Interviewer: The target is an ethyl tert-butyl ether degradation protein, EthD, from Spongiibacteraceae, and the binder is a nanobody of 120 residues. Here are the two starting sequences.

Target: MIKVSLMYPYSPDGKFDHEYYKNRHLPLIQEKMGRSCLKYTIDRGVCGDAPNTNPLYIACCHIYSDSIESFYAGFGPRRREIIADVIHYTNISPQMQISDVV

Starting nanobody: QVQLQESGGGLVQPGGSLRLSCAASGSTISSDWVGWYRQAPGKQREQVATIYPFDVTNYADSVKGRFTISRDNAKNTVYLQMNSLKPEDTAVYYCNALKPLSYLDEEESWGQGTQVTVSS

Predicted complex (target, then binder):
């Protein structure tokens, strides 16, 4: 099983609509990817390494797939539709990492 | 920018085979999302086959089992092997490469196209 992490860096000028992300964007990803998206989780940034610091990421999501191959099979054909929705919730470019779940 | 050149099109009888080549120059396409698209007269351009990272492939239903997309990274080239060709496969075939720069950004390149004609 693999996990695809999309992590939106905190910035002073960053805008992020957490309600839209949770209620519209991730459900859209699930719809477009179908069975290739086994599940997803969403994180809202709280703080960094110390309690009174800004978080490193204002928001993250984690998309779980059986394999890297399964992820690209679901995401590849639908990428343009998915990324076209991003402007509705943020002006931040996410960082992406693919990881094995061990 | 990557430059794409298709070749291998031509006239073939029904049931015949052709192999299309998409040779890339200017940069490598080994990690790009590379696809074959086709457009028949009076129709919209449609996806035929795409190869993604890790050689993940996707095919239109109308070509599954007959067409095979593959990649030769040493030659910086993507191929479309077309078997059991039908008159309905007649179209201009275009190579497309999407080079991801980030999650949200890409560079897209199209070839000029190669004609495939399937007729008796």
């Amino acid at each position: 099983m693999i996990k695809v992490s999309l992590m939106y860096p905190y910035s002073p000028d960053g805008k992020f609509d957490h309600e839209y992300y949770k209620n519209r964007h991730l459900p859209l990803i699930q719809e477009k990817m179908g069975r290739s998206c086994l599940k997803y989780t969403i994180d809202r940034g709280v703080c960094g390494d110390a309690p009174n610091t800004n978080p490193l990421y204002i928001a993250c999501c984690h998309i779980y797939s059986d394999s890297i191959e399964s992820f690209y099979a679901g995401f590849g054909p639908r990428r343009r539709e998915i990324i076209a929705d991003v402007i509705h919730y943020t002006n931040i470019s996410p960082q992406m990492q693919i990881s094995d779940v061990v | 920018q990557v430059q794409l050149q298709e070749s291998g099109g031509g006239l073939v009888q029904p049931g015949g085979s052709l192999r299309l080549s998409c040779a890339a120059s200017g940069s490598t396409i080994s990690s790009d999302w590379v696809g074959w698209y086709r457009q028949a007269p009076g129709k919209q351009r449609e996806q035929v086959a795409t190869i993604y990272p890790f050689d993940v492939t996707n095919y239109a239903d109308s070509v599954k089992g007959r067409f095979t997309i593959s990649r030769d990274n040493a030659k910086n080239t993507v191929y479309l092997q077309m078997n059991s060709l039908k008159p309905e496969d007649t179209a201009v075939y275009y190579c497309n490469a999407l080079k991801p720069l980030s999650y949200l950004d890409e560079e897209e390149s199209w070839g000029q196209g190669t004609q495939v004609t399937v007729s008796s």

How does the nanobody sit on the target?

Designer: It covers a patch formed mostly by target helices, with nearby loops and two strand residues at the edge. In CDR1, Trp33 lies against target Tyr72, Phe75, Gly76 and Arg79. In CDR2, Tyr52 touches Gly76 and Pro77, Pro53 touches Tyr72, Phe54 reaches Ile68 and Tyr72, and Val56 meets Glu69, Tyr72 and Ala73. CDR3 supplies the rest: Tyr103 and Leu104 cover a greasy area around Ile83, while Glu106 and Glu108 form salt bridges with the target's arginines, Arg79 and Arg80. Everything we discuss, structures and binding outcomes alike, is computed from models of the complex; none of it is measured.

Interviewer: The first candidate has three edits: asparagine in place of Val56 in CDR2, and arginine in place of Ser102 and aspartate in place of Glu108 in CDR3. How does it fare?

Designer: The set is predicted to be damaging, so the baseline stays. Val56 touches Glu69, Tyr72 and Ala73; Asn56 loses Ala73. Arg102 gains contact with Met96, and Asp108 keeps the salt bridge with Arg80. A polar side chain probably suits the spot beside Ala73 less well than valine, but the three edits can't be separated.

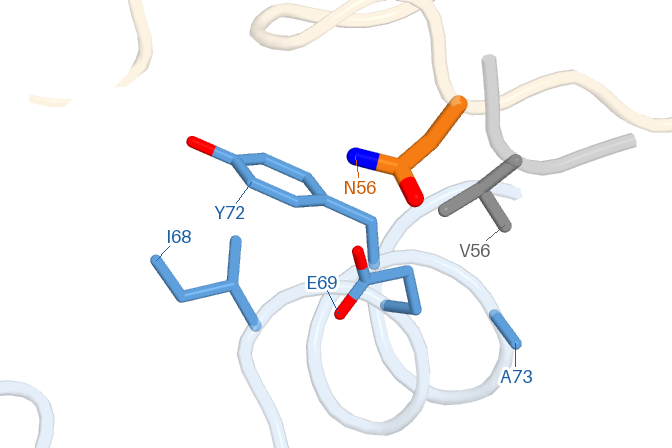
Asparagine in place of Val56, with the old side chain in gray, the new one in orange and target residues Ile68, Glu69, Tyr72 and Ala73 in blue. Here and below, any dashes link polar atoms that lie close in one sampled model; the text counts only contacts that most of the models share.

Interviewer: Next, serine replaces Val56, phenylalanine replaces Leu98 at the start of CDR3, and serine replaces Glu106.

Designer: Together they are predicted to be severely damaging, and the baseline is unchanged. Ser56 keeps only Glu69 of valine's three contacts. Phe98 gains Arg79 and Ile83, where Leu98 had only marginal contact with Arg80. Glu106 had bridged Arg79 and Arg80; Ser106 has no lasting contact. Losing a negative charge opposite two arginines is a likely contributor, though the blame can't be assigned.

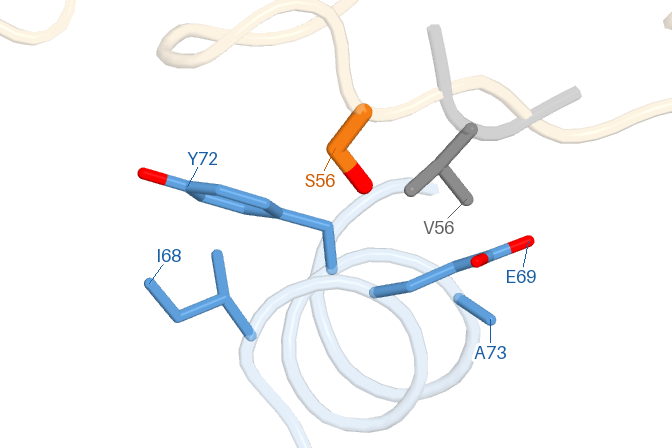
Serine in place of Val56, beside target residues Ile68, Glu69, Tyr72 and Ala73.

Interviewer: What about arginine in place of Tyr52, asparagine in place of Phe54 and tyrosine in place of Glu106?

Designer: A large loss again: this candidate is predicted to be far more damaging than tolerable, and it is dropped. The model finds no reliable placement for it, so there are no new contacts to read. At stake are Tyr52's contacts with Gly76 and Pro77, Phe54's with Ile68 and Tyr72, and Glu106's salt bridges. Tyrosine can't replace glutamate's negative charge, which may be part of the trouble.

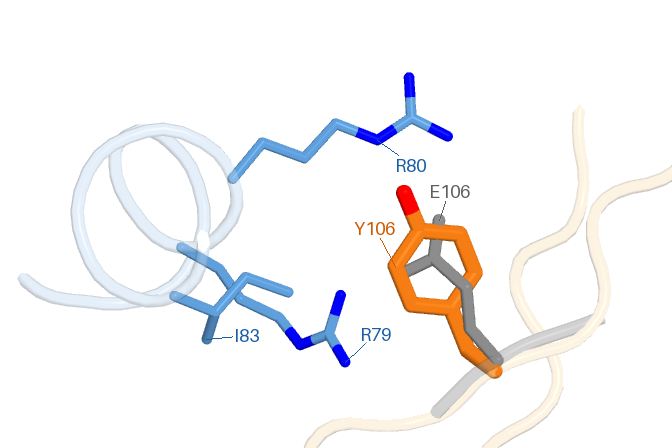
Tyrosine in place of Glu106, laid onto the earlier design's pose near target residues Arg79, Arg80 and Ile83.

Interviewer: Another triple: lysine in place of Tyr52, threonine in place of Asp105 and aspartate in place of Glu106.

Designer: Also predicted to be severely damaging, so we return to the baseline. Once more the complex can't be placed with confidence. Asp105 had only slight contact with Arg79, whereas Tyr52 covered Gly76 and Pro77. Asp106 keeps the negative charge but is shorter than glutamate, so reach may matter there; with three edits at once, that is only a possibility.

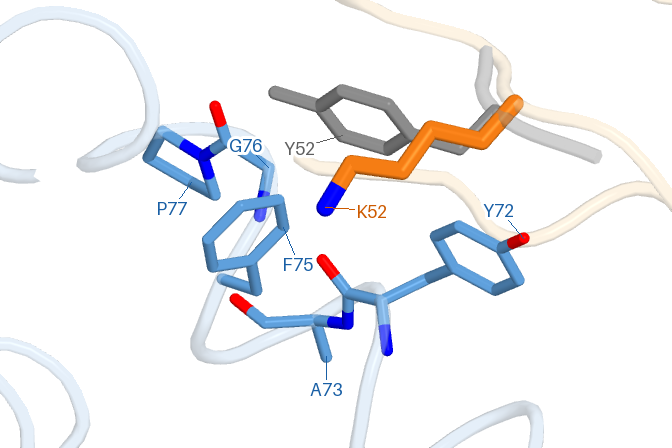
Lysine in place of Tyr52, laid onto the earlier design's pose near target residues Tyr72, Ala73, Phe75, Gly76 and Pro77.

Interviewer: This one stays greasy: methionine in place of Phe54, isoleucine in place of Val56 and phenylalanine in place of Leu98.

Designer: Even so, the combination is predicted to be severely damaging, and it isn't kept. The binder shifts. Met54 holds Ile68 but loses Tyr72; Ile56 trades Ala73 for Ile68; Pro53 leaves Tyr72. Phe98 reaches Arg79 and Ile83, Asn96 gains a hydrogen bond to Arg79, and Tyr103 gains Val86. Those gains evidently don't compensate. Losing the aromatic ring beside Tyr72 may contribute, but no single edit is isolated.

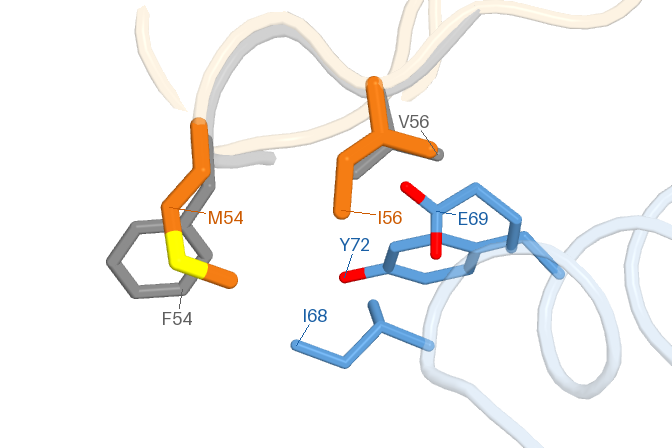
Isoleucine in place of Val56 and methionine in place of Phe54, with the old binder laid onto the new pose and target residues Ile68, Glu69 and Tyr72 shown.

Interviewer: Now a single edit in CDR3: lysine in place of Leu104.

Designer: It is predicted to be tolerated, with no real change, so the baseline stays. That is surprising from the contacts: Leu104 touches Ile83, Val86, Ser93 and Pro94, and Lys104 keeps only Ser93. Glu106 does gain contact with Ile83, which may offset a little of the loss.

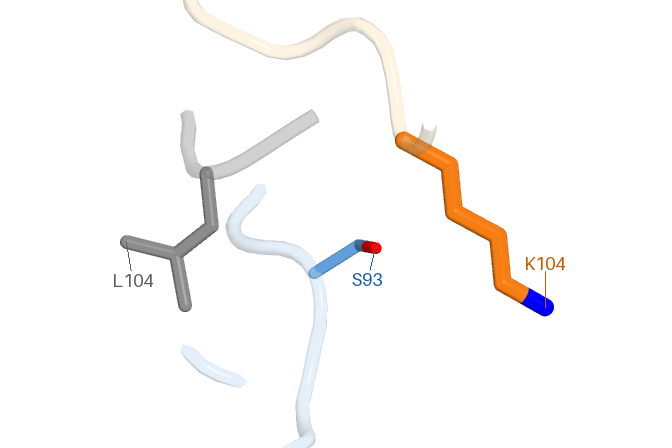
Lysine in place of Leu104, with the old binder laid onto the new pose and target residue Ser93 shown.

Interviewer: Then valine in place of Phe54, methionine in place of Val56 and isoleucine in place of Tyr103?

Designer: Predicted to be severely damaging, and set aside. No dependable pose emerges. Tyr103 is the broadest contact in CDR3, touching Leu6, Phe75, Ile83, Pro94 and Met96, with its backbone hydrogen-bonded to Arg79. Replacing two aromatic rings with smaller aliphatic chains probably leaves less surface covered, but the model can't show which edit matters most.

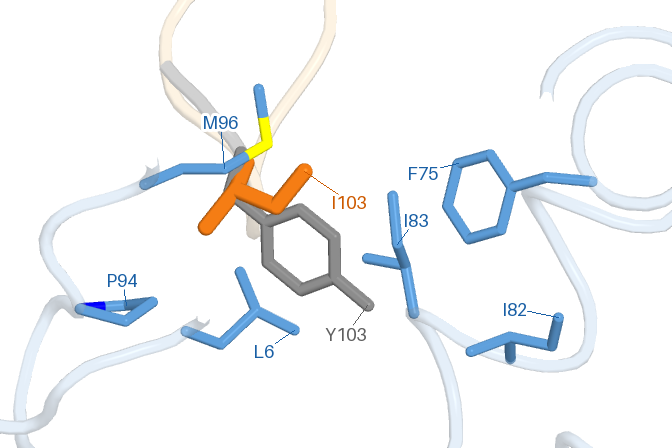
Isoleucine in place of Tyr103, near target residues Leu6, Phe75, Ile82, Ile83, Pro94 and Met96.

Interviewer: Consider leucine in place of Trp33, alone, in CDR1.

Designer: This edit is predicted to be damaging, and the baseline holds. Trp33 lies across Tyr72, Phe75, Gly76 and Arg79; Leu33 makes no lasting contact with any of them. The edit stands alone, so the loss belongs to it. Leucine is smaller and lacks an aromatic ring, which likely explains the lost coverage.

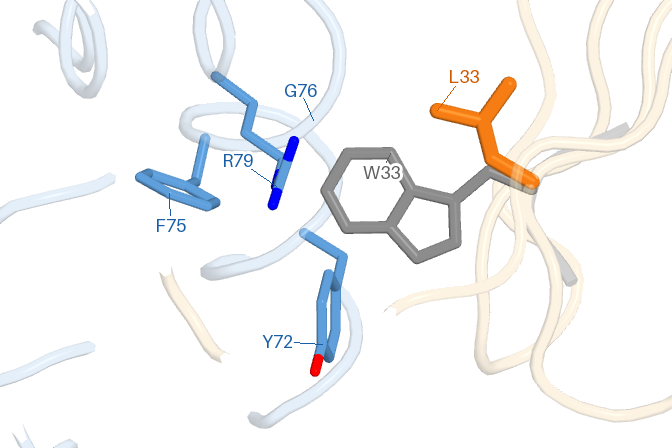
Leucine in place of Trp33, near target residues Tyr72, Phe75, Gly76 and Arg79.

Interviewer: And a bigger side chain in CDR2: tryptophan in place of Val56, with nothing else altered?

Designer: It, too, is predicted to be damaging, and is not adopted. Trp56 still touches Tyr72 and Ala73 but loses Glu69. Its bulk probably fits less well here than compact valine.

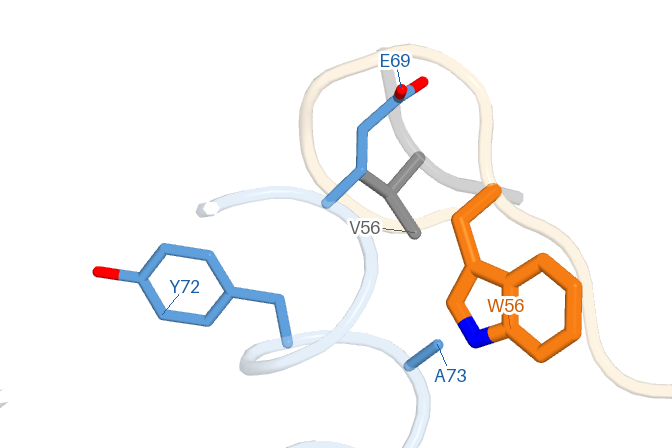
Tryptophan in place of Val56, beside target residues Glu69, Tyr72 and Ala73.

Interviewer: Next come two conservative edits in CDR3: isoleucine in place of Leu98 and glutamate in place of Asp105.

Designer: The pair is predicted to be advantageous and becomes the new baseline. The direct contacts hardly move: residue 98 still only grazes Arg80, and residue 105 only grazes Arg79. Elsewhere, Asn58 in CDR2 gains contact with Pro77. That is a thin explanation for the gain, and the two edits can't be ranked against each other.

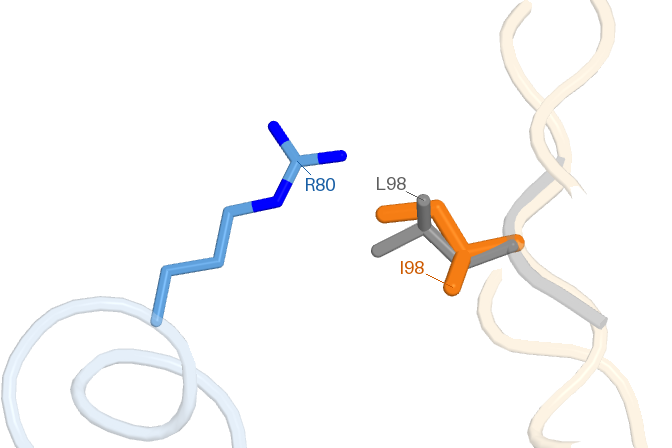
Isoleucine in place of Leu98, near target residue Arg80.

Interviewer: On that new baseline, proline replaces Val56 and isoleucine replaces Leu104.

Designer: Predicted to be damaging, so neither edit is carried forward. Pro56 loses Glu69 while keeping Tyr72 and Ala73. Ile104 loses Pro94 but keeps Ile83, Val86 and Ser93. Each edit trims one contact, and a slightly poorer fit at both places is a reasonable inference.

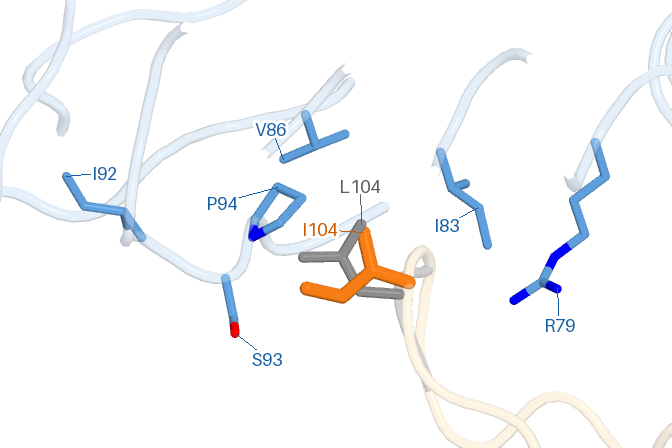
Isoleucine in place of Leu104, near target residues Arg79, Ile83, Val86, Ile92, Ser93 and Pro94.

Interviewer: What does glutamate do in place of Pro53, the CDR2 residue that touches Tyr72?

Designer: It is predicted to be damaging, and the baseline is retained. Yet Glu53 keeps the contact with Tyr72 and adds a hydrogen bond to it. The contacts therefore don't explain the loss; they only warn that an extra hydrogen bond is no guarantee of better predicted binding.

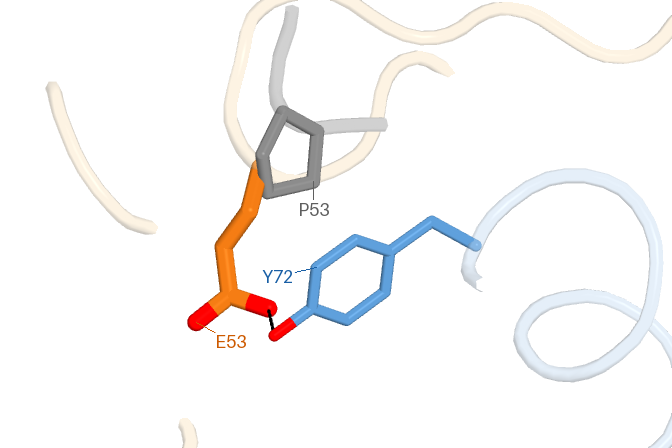
Glutamate in place of Pro53, near target residue Tyr72.

Interviewer: Three edits again: alanine in place of Val56, phenylalanine in place of Tyr103 and tyrosine in place of Glu105.

Designer: As a set, they are predicted to be severely damaging, and they are rejected. Phe103 preserves all of Tyr103's contacts, including the backbone hydrogen bond to Arg79. Ala56 keeps Glu69 but loses Tyr72 and Ala73, probably because it is too small. Tyr105 makes only light contact with Arg79 and Ser93, while Tyr52 gains Tyr72. The individual shares remain unknown.

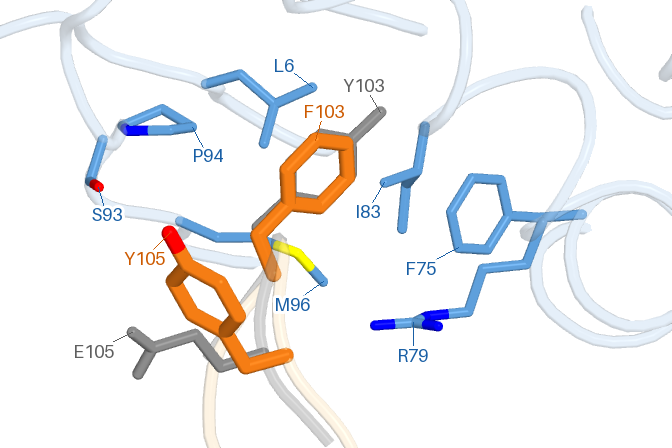
Phenylalanine in place of Tyr103 and tyrosine in place of Glu105, near target residues Leu6, Phe75, Arg79, Ile83, Ser93, Pro94 and Met96.

Interviewer: How about tyrosine in place of Ser102 together with serine in place of Glu105?

Designer: That pair is predicted to be severely damaging, leaving the baseline as it was. Tyr102 gains Pro94 and Met96, but the binder shifts. Ser105 loses even the light touch on Arg79, Val56 loses Ala73, and Asn58 and Tyr52 both lose Pro77. Tyr52 gains Tyr72, and Lys99's backbone gains a hydrogen bond to Arg79. The bulk of Tyr102 may force the shift, at a cost to CDR2.

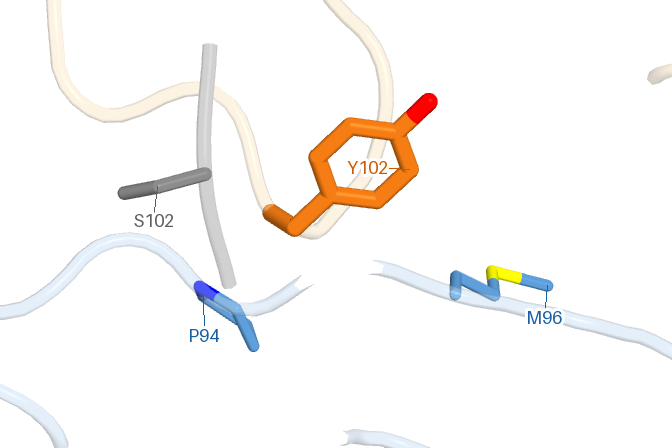
Tyrosine in place of Ser102, with the old binder laid onto the new pose and target residues Pro94 and Met96 shown.

Interviewer: Now isoleucine in place of Pro100, a CDR3 residue with no lasting target contact.

Designer: This single edit is predicted to be advantageous, and it joins the baseline. Ile100 now rests against Arg79. Added greasy surface against the arginine's side chain is the likely benefit.

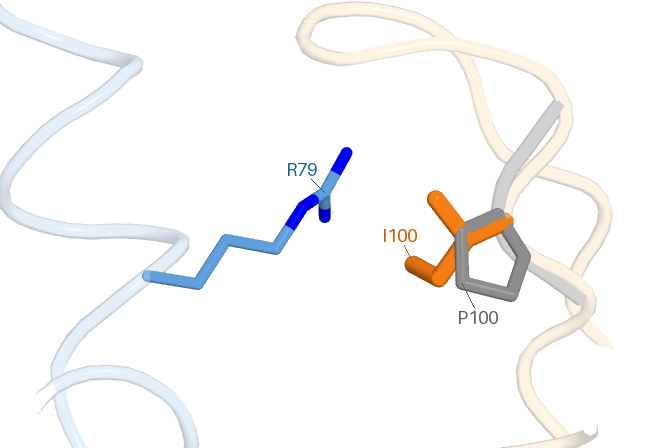
Isoleucine in place of Pro100, near target residue Arg79.

Interviewer: In CDR1, asparagine takes the place of Ser31.

Designer: It is predicted to be tolerated, with essentially no change, and isn't carried forward. Neither serine nor asparagine makes lasting contact with the target, which fits the flat result.

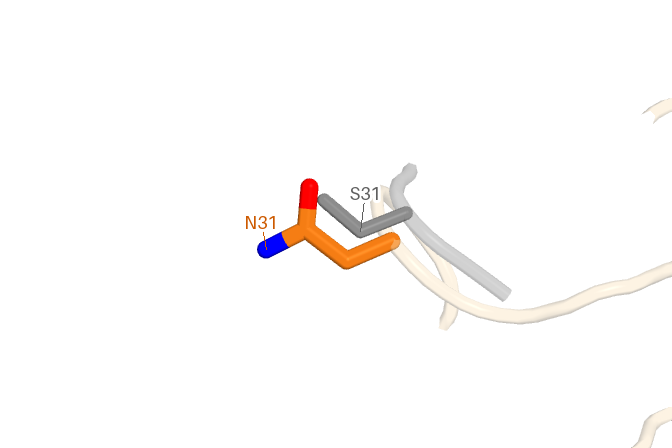
Asparagine in place of Ser31, with no target residue close enough to be drawn.

Interviewer: The same Ser31 edit returns, now with tyrosine in place of Trp33 and tyrosine in place of Phe54.

Designer: The trio is predicted to be advantageous and becomes the baseline. Tyr33 keeps Gly76 and Arg79 but gives up Tyr72 and Phe75; Tyr54 keeps Ile68 and Tyr72. Glu106 adds packing against Arg79, though Tyr103's backbone loses its hydrogen bond there. Asparagine at 31 was neutral alone, so the gain probably involves the tyrosines, singly or together. The contacts don't settle which.

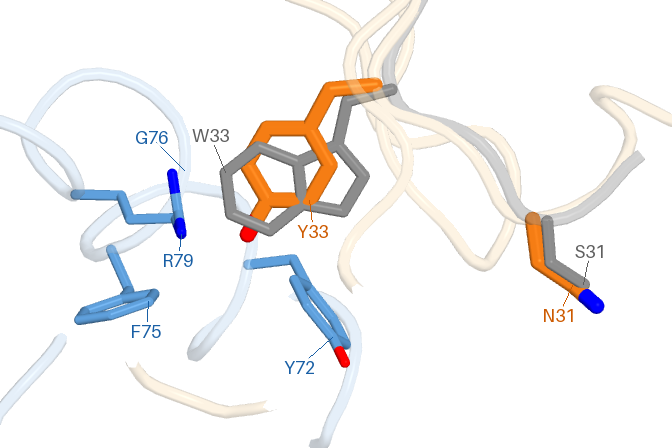
Tyrosine in place of Trp33 and asparagine in place of Ser31, near target residues Tyr72, Phe75, Gly76 and Arg79.

Interviewer: And phenylalanine in place of that new Tyr33?

Designer: Predicted to be tolerated, about level with the baseline, which therefore keeps Tyr33. Phe33 holds Gly76 and Arg79 and regains Tyr72, while Tyr54 gains Glu69. Both side chains are aromatic, so the ring probably matters more here than tyrosine's hydroxyl.

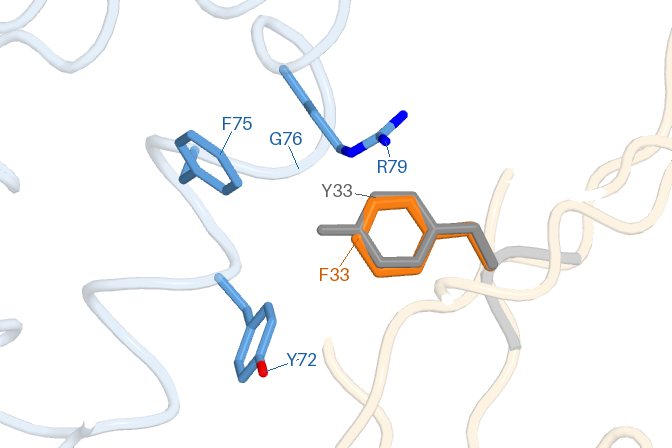
Phenylalanine in place of Tyr33, near target residues Tyr72, Phe75, Gly76 and Arg79.

Interviewer: Which design comes out on top?

Designer: The baseline with Asn31, Tyr33, Tyr54, Ile98, Ile100 and Glu105. It is predicted to bind far better than the starting design, and its modelled interface is confident.

Best design: QVQLQESGGGLVQPGGSLRLSCAASGSTISNDYVGWYRQAPGKQREQVATIYPYDVTNYADSVKGRFTISRDNAKNTVYLQMNSLKPEDTAVYYCNAIKILSYLEEEESWGQGTQVTVSS

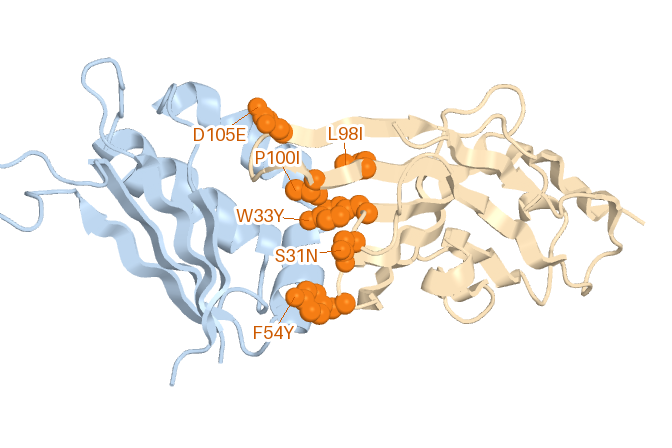
The whole complex, with the target in pale blue, the binder in pale orange and the side chains that differ from the start as orange spheres.

Interviewer: So what does this target want from a binder?

Designer: The predictions favor an aromatic side chain at 33, against Gly76 and Arg79: leucine fails there alone, while tyrosine and phenylalanine score alike. At 54, phenylalanine and tyrosine both sit well against Ile68 and Tyr72; asparagine, methionine and valine appear only in failed combinations. Position 56 favors compact valine against Glu69, Tyr72 and Ala73. Every replacement tried there accompanies a loss, though only tryptophan is tested alone.

Keep Pro53, since glutamate is damaging there, and treat Tyr52 and Tyr103 as probable anchors: their replacements fail, but always in company. Near Arg79 and Arg80, keep Glu106 and Glu108. Serine, tyrosine and even the shorter aspartate at 106 all occur in badly failing sets, and aspartate at 108 in a milder failure, so the evidence is suggestive rather than clean. Isoleucine at 100 is a clear predicted gain against Arg79. Isoleucine at 98 and glutamate at 105 help as a pair.

Position 104 is more forgiving than its contacts suggest, as lysine is tolerated, and 31 is free to vary between serine and asparagine. Be wary of bulk at 102 and 98: arginine or tyrosine at the first, and phenylalanine at the second, gain contacts, yet every candidate carrying them loses. Above all, don't judge an edit by the contacts it adds; the predictions favor keeping the whole arrangement in place.